# Editing a minibinder against a Bacillales nucleotidyl transferase domain protein

The target is a polymerase nucleotidyl transferase domain-containing protein from Bacillales, possibly just one domain of it.

Target sequence: MEIKQKVNLLLENFKEWSGQQPTIKGVAVVGSFARGDFHLNSDVDLTIISIDKDLTLESIKNDFHFGHIESSTIEQWGILTSLRIFYDNGLEVEYGVVTDRWVKEPLDEGTKNVVKNGFKIITEKEDIFSSVTMFLNKL

Starting minibinder, 76 residues: DIPVDVKYNIEKDEDGYYILTIEMDGEKVVEIFVKSSKVIEFAEKITKKLKGFKPKKAEKILKKAVRRFMREVRKQ

Backbone model:
Amino acid sequence: MEIKQKVNLLLENFKEWSGQQPTIKGVAVVGSFARGDFHLNSDVDLTIISIDKDLTLESIKNDFHFGHIESSTIEQWGILTSLRIFYDNGLEVEYGVVTDRWVKEPLDEGTKNVVKNGFKIITEKEDIFSSVTMFLNKL
Amino acid sequence: DIPVDVKYNIEKDEDGYYILTIEMDGEKVVEIFVKSSKVIEFAEKITKKLKGFKPKKAEKILKKAVRRFMREVRKQ
């Protein structure tokens, strides 16, 4: 299976699954897969707005059944907690879990830098990404 | 600023996975879940390397080292 087909399958399944999670308020792809300039070894980078980061991280690892997890890391640095999963089908996915502070106006410089380099909404509840969309439209 | 206090713990689960936890100044900052026993040497080397650095510099070094280690174990 080509990397593009694997990524599309991941995003379709995650869109459906994450939309059913009450704690998840929005999901976006960022980075190379949002820009469309990915290569064979590119990871998929997701930003996930959650009201309960720990529950969201546990649910992605244990209840989102995309594939067998070969290895993973969790890194906790400020408002971002990164769950990076290496699936045995060769796909690498970073689930970047944040709170709604990530989209709070005025937008943080970190948020601006991320979304300027590629941003595509997968799931959105109650226009949670409206501040980002407004910022990007003014560029 | 004083140098960071870095500690680690390694456990092996029933399925043969190693679980490395790294703490900086009493806070859990990294968890690695992997089957490769090379994580044992990684833990020893990285905690020694971080000794003497201030927290912000140690954070940058640790982030970089984790990414490099995970990429290396994938090649095998």

The site lies mostly on the target's strands. In the binder's third strand, Val29, Glu31 and Phe33 form backbone hydrogen bonds with target Gln76, Ile74 and Ser72, respectively. The binder's second helix lies across target Trp77, Thr73, Arg84 and Phe86. All structures and outcomes here are computed predictions, and none has been measured.

## V34W/E59R

Problem: What happens when Val34, in the binder's third strand, becomes tryptophan and Glu59, in its second helix, becomes arginine?

Solution: The design is predicted to bind far worse than the start, which is retained. Val34 rested against target Ser71 and Glu59 against target Trp77, but now the binder cannot be placed reliably. Added bulk, reversed charge or both could be responsible.

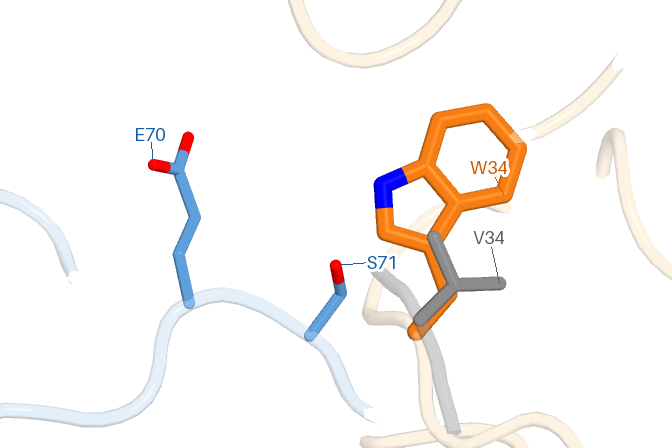
V34W is shown near target Glu70 and Ser71, with the old side chain gray, the new one orange and target residues blue. These views use one predicted model apiece and draw its polar contacts as dashes; a bond that most other predictions lack is treated as absent in the text.

## Y8K/E14K

Problem: How does the binder fare with lysines replacing Tyr8 in its first strand and Glu14 in a loop?

Solution: It scores above the start, and both edits are carried forward. Neither position touches the target steadily before or after, and binder Met24 loses its contact with target Trp77. The contacts do not explain the gain.

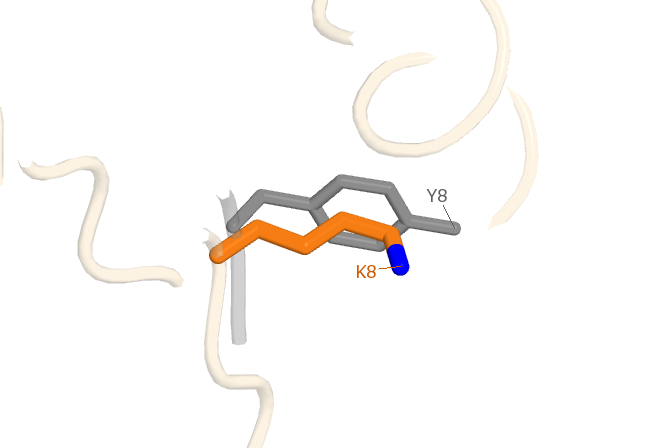
Y8K is shown, with no target residue close enough to draw.

## I2L/Y17W

Problem: Loop residue Ile2 becomes leucine, and Tyr17 in the binder's second strand becomes tryptophan. What follows?

Solution: The pair is expected to enhance affinity and joins the best design so far. Tyr17 hydrogen-bonded to the backbone of target Ile69, whereas Trp17 lies against target Glu70 and Ser71. Binder Phe33 gains packing with target Ser72 and Ile74, and binder Met70 with target Ser71, while binder Glu31 loses its packing against Ile74. Position 2 stays off the interface, so the broader ring is the likelier cause, though it is not tested alone.

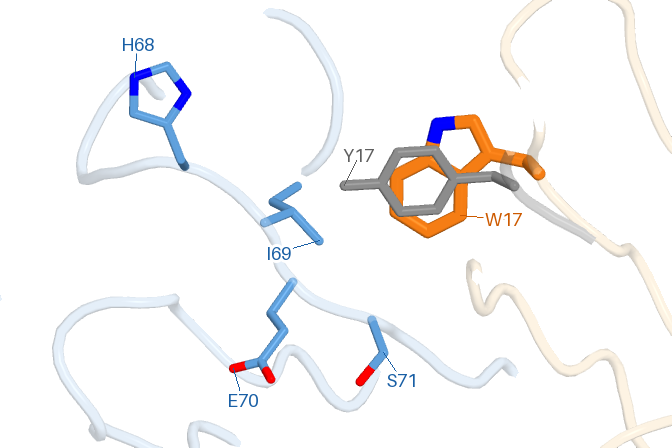
Y17W appears beside target His68, Ile69, Glu70 and Ser71.

## M24L

Problem: Does it matter if Met24, in the binder's second strand, becomes leucine?

Solution: This design scores below the best so far, so methionine stays. Neither side chain holds a steady target contact, although binder Arg67 gains packing against target Arg84. Branched leucine may fit the binder's own fold less well.

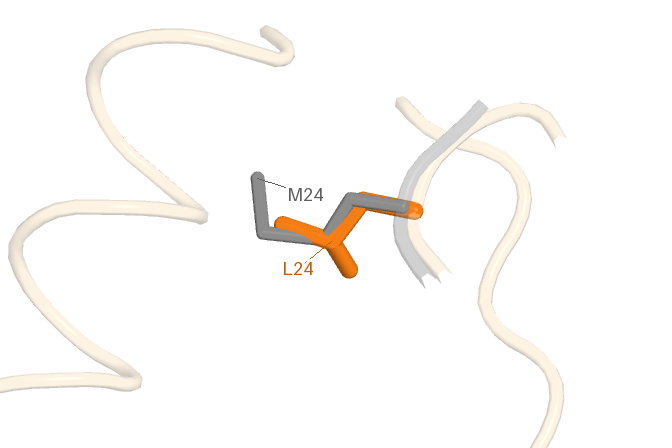
M24L is shown without target residues, none being near enough.

## I10T

Problem: What does polar threonine do in place of Ile10, in the binder's first strand?

Solution: Predicted binding is about the same, and the edit is not kept. Position 10 lacks a steady target contact either way. Binder Arg67 gains salt bridges with target Asp43 and Glu92, so extra charge pairs need not mean a better design.

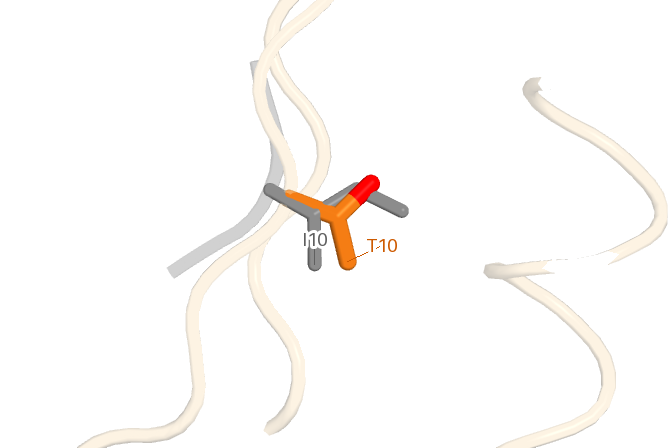
I10T is shown, with no target residue within drawing range.

## W17N/E31K

Problem: Suppose the binder's strands take asparagine for Trp17 and lysine for Glu31. Which way does the prediction move?

Solution: The design is predicted to bind worse and is dropped. Asn17 loses the ring's contacts with target Glu70 and Ser71, while Lys31 keeps the backbone bond to target Ile74. New contacts elsewhere with target Glu75 and Trp77 do not make up the difference. Lost packing may matter, as may placing a positive charge near target Lys61, Glu31's salt-bridge partner in the starting design.

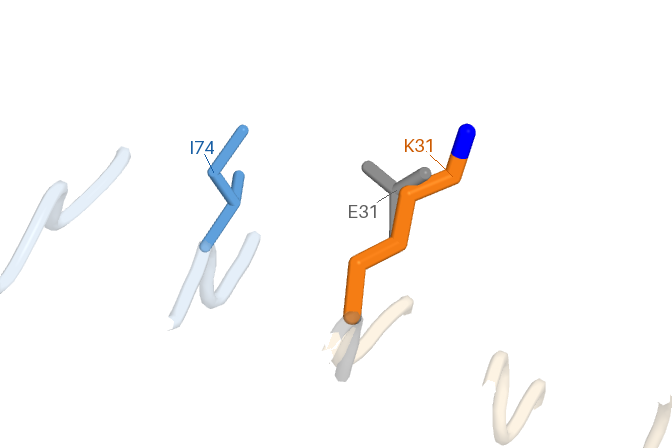
E31K is drawn with target Ile74.

## E31Q/F33A

Problem: What comes of changing Glu31 to glutamine and Phe33 to alanine along the binder's third strand?

Solution: These edits are expected to reduce affinity, and neither is kept. The backbone bonds to target Ile74 and Ser72 survive, but alanine loses the ring's packing against those residues. This suggests that side chains add something to strand pairing, though Glu31's lost charge may share the blame.

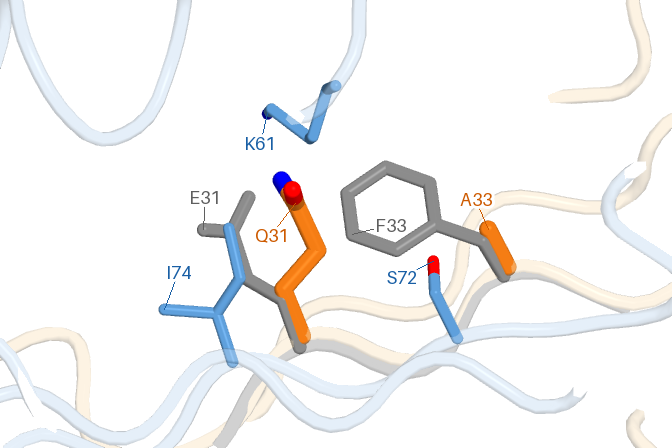
F33A and E31Q appear with target Lys61, Ser72 and Ile74.

## D15N

Problem: What is the effect of turning Asp15, in a binder loop, into neutral asparagine?

Solution: The design is predicted to bind better and becomes the best design so far. Neither residue contacts the target steadily. Binder Arg67 gains packing against target Arg84, but it also did with M24L, so that is a weak explanation. Removing a negative charge may suit this acidic target.

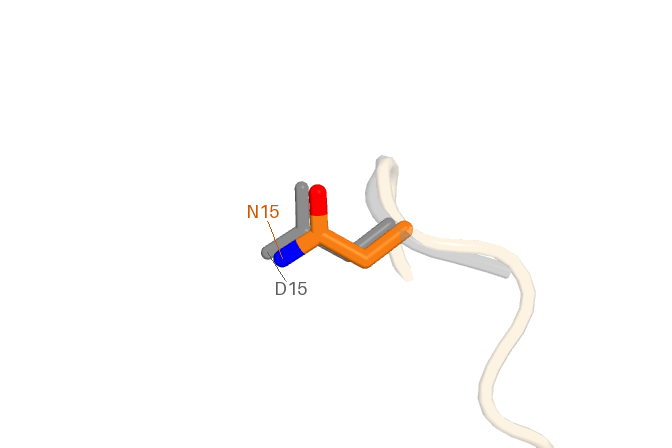
D15N is shown, with the target too distant to draw.

## R71S/R74Q

Problem: In the binder's second helix, Arg71 becomes serine and Arg74 becomes glutamine. How does this compare?

Solution: It scores about level with the best design so far, and the arginines stay. Arg71 formed a salt bridge with target Glu92 but sat near positive target Arg84; Ser71 does neither. Arg74 paired with target Glu70, lay against Phe86 and Gly90, and hydrogen-bonded to the backbone of Tyr87, Gly90 and Leu91. Gln74 keeps only the Phe86 contact. Relief from repulsion may offset the losses, or these polar contacts may be worth little.

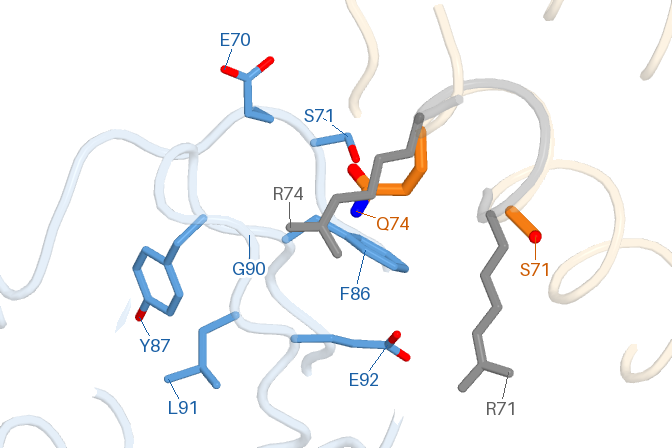
R74Q and R71S are shown among target residues including Glu70, Phe86 and Glu92.

## L62N/M70S

Problem: What if Leu62 and Met70, in the same binder helix, become asparagine and serine?

Solution: The design scores far below the best so far and is discarded. Leu62 touched target Trp77, and Met70 spanned target Ser71, Ser72, Thr73 and Phe86. With the polar replacements, no dependable bound arrangement emerges. This helix face probably needs hydrophobic side chains, though the two edits cannot be separated.

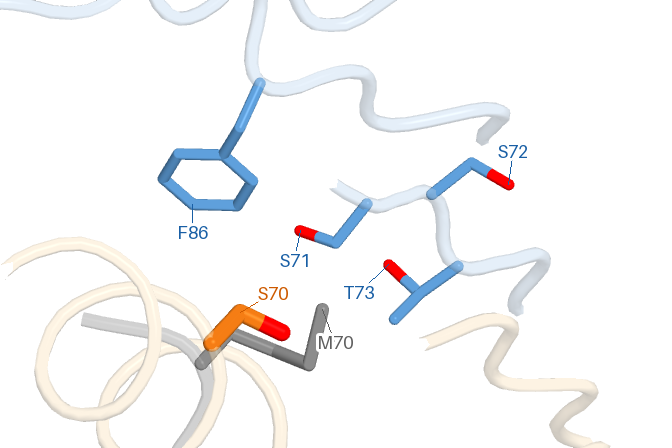
M70S is drawn with target Ser71, Ser72, Thr73 and Phe86.

## V30Y/K63M

Problem: How does the binder respond to tyrosine at Val30 in the third strand and methionine at Lys63 in the second helix?

Solution: It is predicted to bind far worse, so both edits are rejected. Val30 only grazed the target, whereas Tyr30 contacts target Thr73 and Glu75 and hydrogen-bonds to the latter. Met63 meets target Trp77 as lysine did. These contacts leave the large drop unexplained.

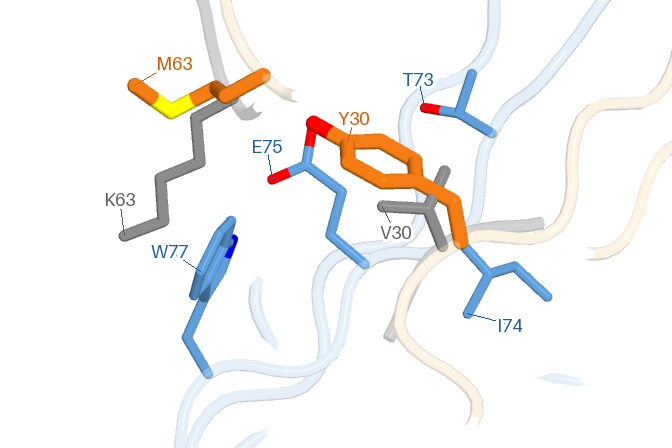
V30Y and K63M appear with target Thr73, Ile74, Glu75 and Trp77.

## V29T/R74I

Problem: Binder Val29, in the third strand, becomes threonine, and helical Arg74 becomes isoleucine. What is the result?

Solution: The pair is expected to reduce affinity sharply and is set aside. Thr29 preserves the backbone bond to target Gln76 and the contact with Trp77. Ile74 touches target Glu70 and Phe86 without arginine's polar bonds. Gln74 lost those too with no net cost, so other causes are plausible, such as beta-branched isoleucine straining the helix or threonine's hydroxyl sitting in a nonpolar spot.

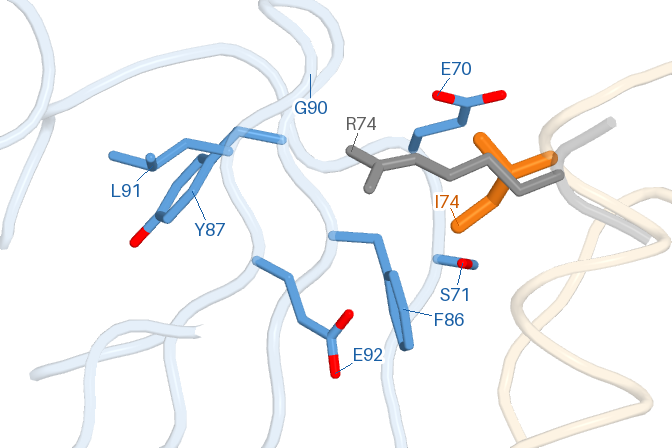
R74I is shown with target residues including Glu70, Phe86, Tyr87 and Gly90.

## M70I/R71K

Problem: What do isoleucine for Met70 and lysine for Arg71 do in the binder's second helix?

Solution: The result scores far below the best design so far and is not kept. Ile70 retains target Thr73 and Phe86 but loses Ser71 and Ser72. Lys71 gives up the salt bridge to target Glu92, and binder Arg74 loses part of its hold on the target's Tyr87 to Leu91 stretch. Methionine's flexible reach may help seat the helix, though neither edit is isolated.

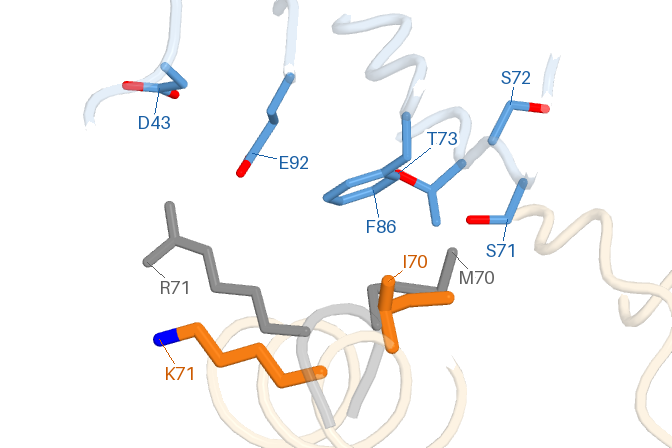
M70I and R71K are drawn with target Asp43, Ser71, Ser72, Thr73, Phe86 and Glu92.

## E31M/M70F

Problem: How about methionine for Glu31 in the binder's third strand, with phenylalanine for helical Met70?

Solution: This design is predicted to bind worse and is dropped. Met31 keeps the bond to target Ile74 and adds one from its backbone to target Thr73. Phe70, like Ile70, touches target Thr73 and Phe86 but misses both serines. Binder Arg74 gains a salt bridge with target Glu92 while losing Tyr87 and Gly90. Shape, as well as hydrophobicity, seems to matter at position 70, although E31M may contribute.

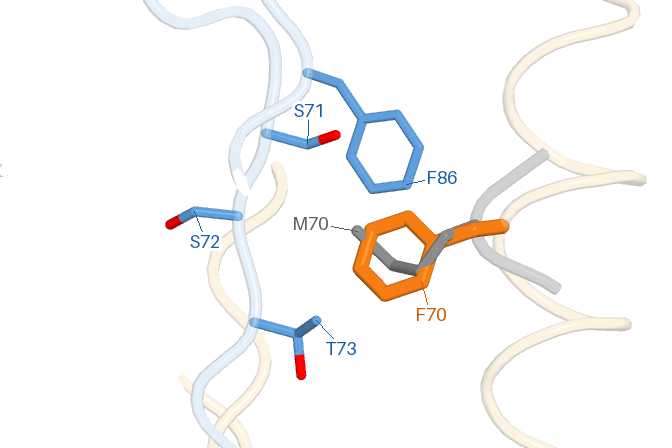
M70F appears beside target Ser71, Ser72, Thr73 and Phe86.

## L62M

Problem: Does methionine in place of Leu62, in the binder's second helix, change the prediction?

Solution: Expected affinity is essentially unchanged, and leucine stays. Both side chains lean on target Trp77, suggesting that either hydrophobic residue can serve that ring.

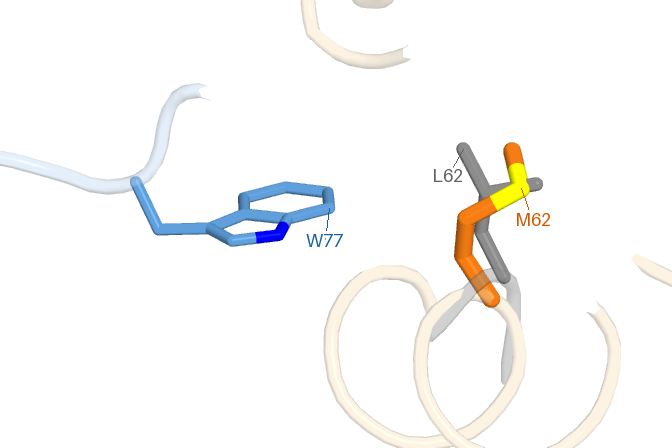
L62M is shown next to target Trp77.

## K63D/R71L

Problem: Along the same helix, Lys63 becomes aspartate and Arg71 becomes leucine. Where does that leave the binder?

Solution: It scores far below the best design so far, which stands. Lys63 lay against target Trp77 and Arg71 paired with target Glu92, but the edited binder's position is uncertain. Short, negative aspartate may cover the ring poorly and repel target Glu75; R71L could also play a part.

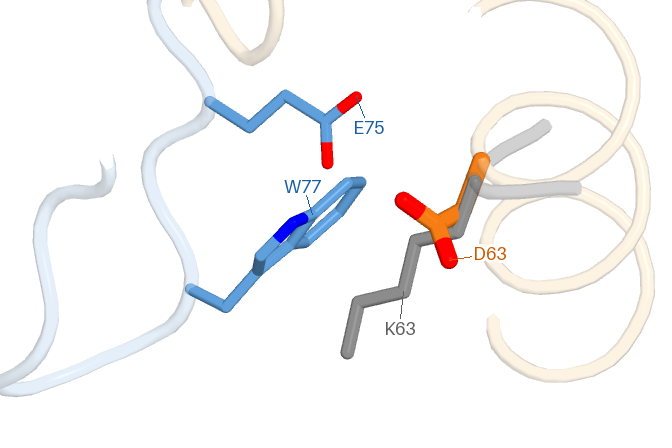
K63D is drawn with target Glu75 and Trp77.

## V30E/R74K

Problem: What follows from glutamate at Val30 in the binder's third strand and lysine at Arg74 in its second helix?

Solution: The edits are expected to reduce affinity greatly and are discarded. Val30 lightly brushed target Ile74, Glu75 and Trp77, and Arg74 reached target Glu70 and the stretch around Gly90. No trustworthy complex is predicted afterward. Since Gln74 was tolerated alongside Ser71, an acid near target Glu75 is a reasonable but unproven suspect.

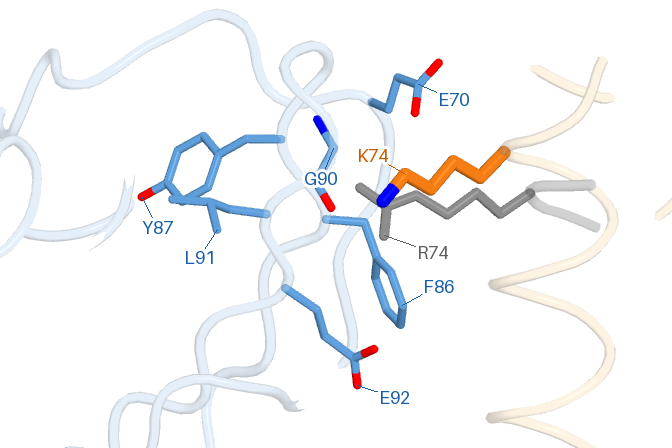
R74K appears among target residues including Glu70, Phe86, Gly90 and Glu92.

## F33Q

Problem: What happens when Phe33 alone, in the binder's third strand, becomes glutamine?

Solution: The design is predicted to bind worse, so phenylalanine remains. Gln33 keeps the backbone bond to target Ser72 and gains a hydrogen bond to target Lys61, but loses the packing against Ser72 and Ile74. As alanine also suggested, the ring's broad nonpolar surface appears to suit this patch.

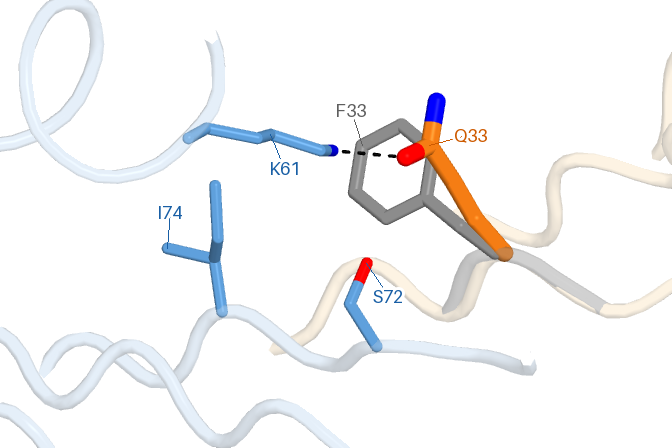
F33Q is shown with target Lys61, Ser72 and Ile74.

## I2L/Y8K/E14K/D15N/Y17W

The best design overall carries these edits and is predicted to bind far better than the start, with a confidently modelled interface. Of the changed residues, only Trp17 touches the target steadily.

Final sequence: DLPVDVKKNIEKDKNGWYILTIEMDGEKVVEIFVKSSKVIEFAEKITKKLKGFKPKKAEKILKKAVRRFMREVRKQ

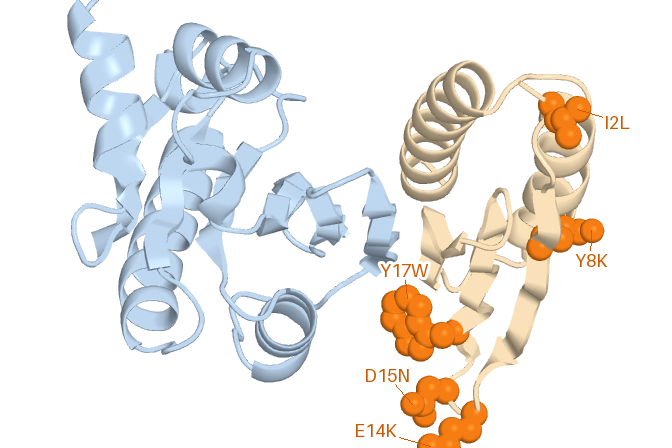
The final complex shows the target in pale blue and the binder in pale orange, with side chains that differ from the start as orange spheres.

The predictions favor a binder whose backbone at positions 29, 31 and 33 pairs with the target strand from Ser72 to Gln76. They favor aromatic rings alongside that pairing: Phe33 over target Ser72 and Ile74, and probably Trp17 over target Glu70 and Ser71.

On the binder's helix, they favor leucine or methionine at 62 and lysine at 63 against target Trp77, and flexible methionine at 70 across target Ser71 to Thr73 and Phe86. The evidence for 63 and 70 comes only from paired edits. Binder Arg71 and Arg74 supply polar contacts, yet serine and glutamine together do about as well.

The predictions disfavor removing the ring at binder position 33 and putting leucine at 24. With less certainty about which edit is responsible, they also disfavor polar residues at 62 and 70, branched or aromatic ones at 70, bulky or acidic ones at 30, and tryptophan at 34 combined with arginine at 59.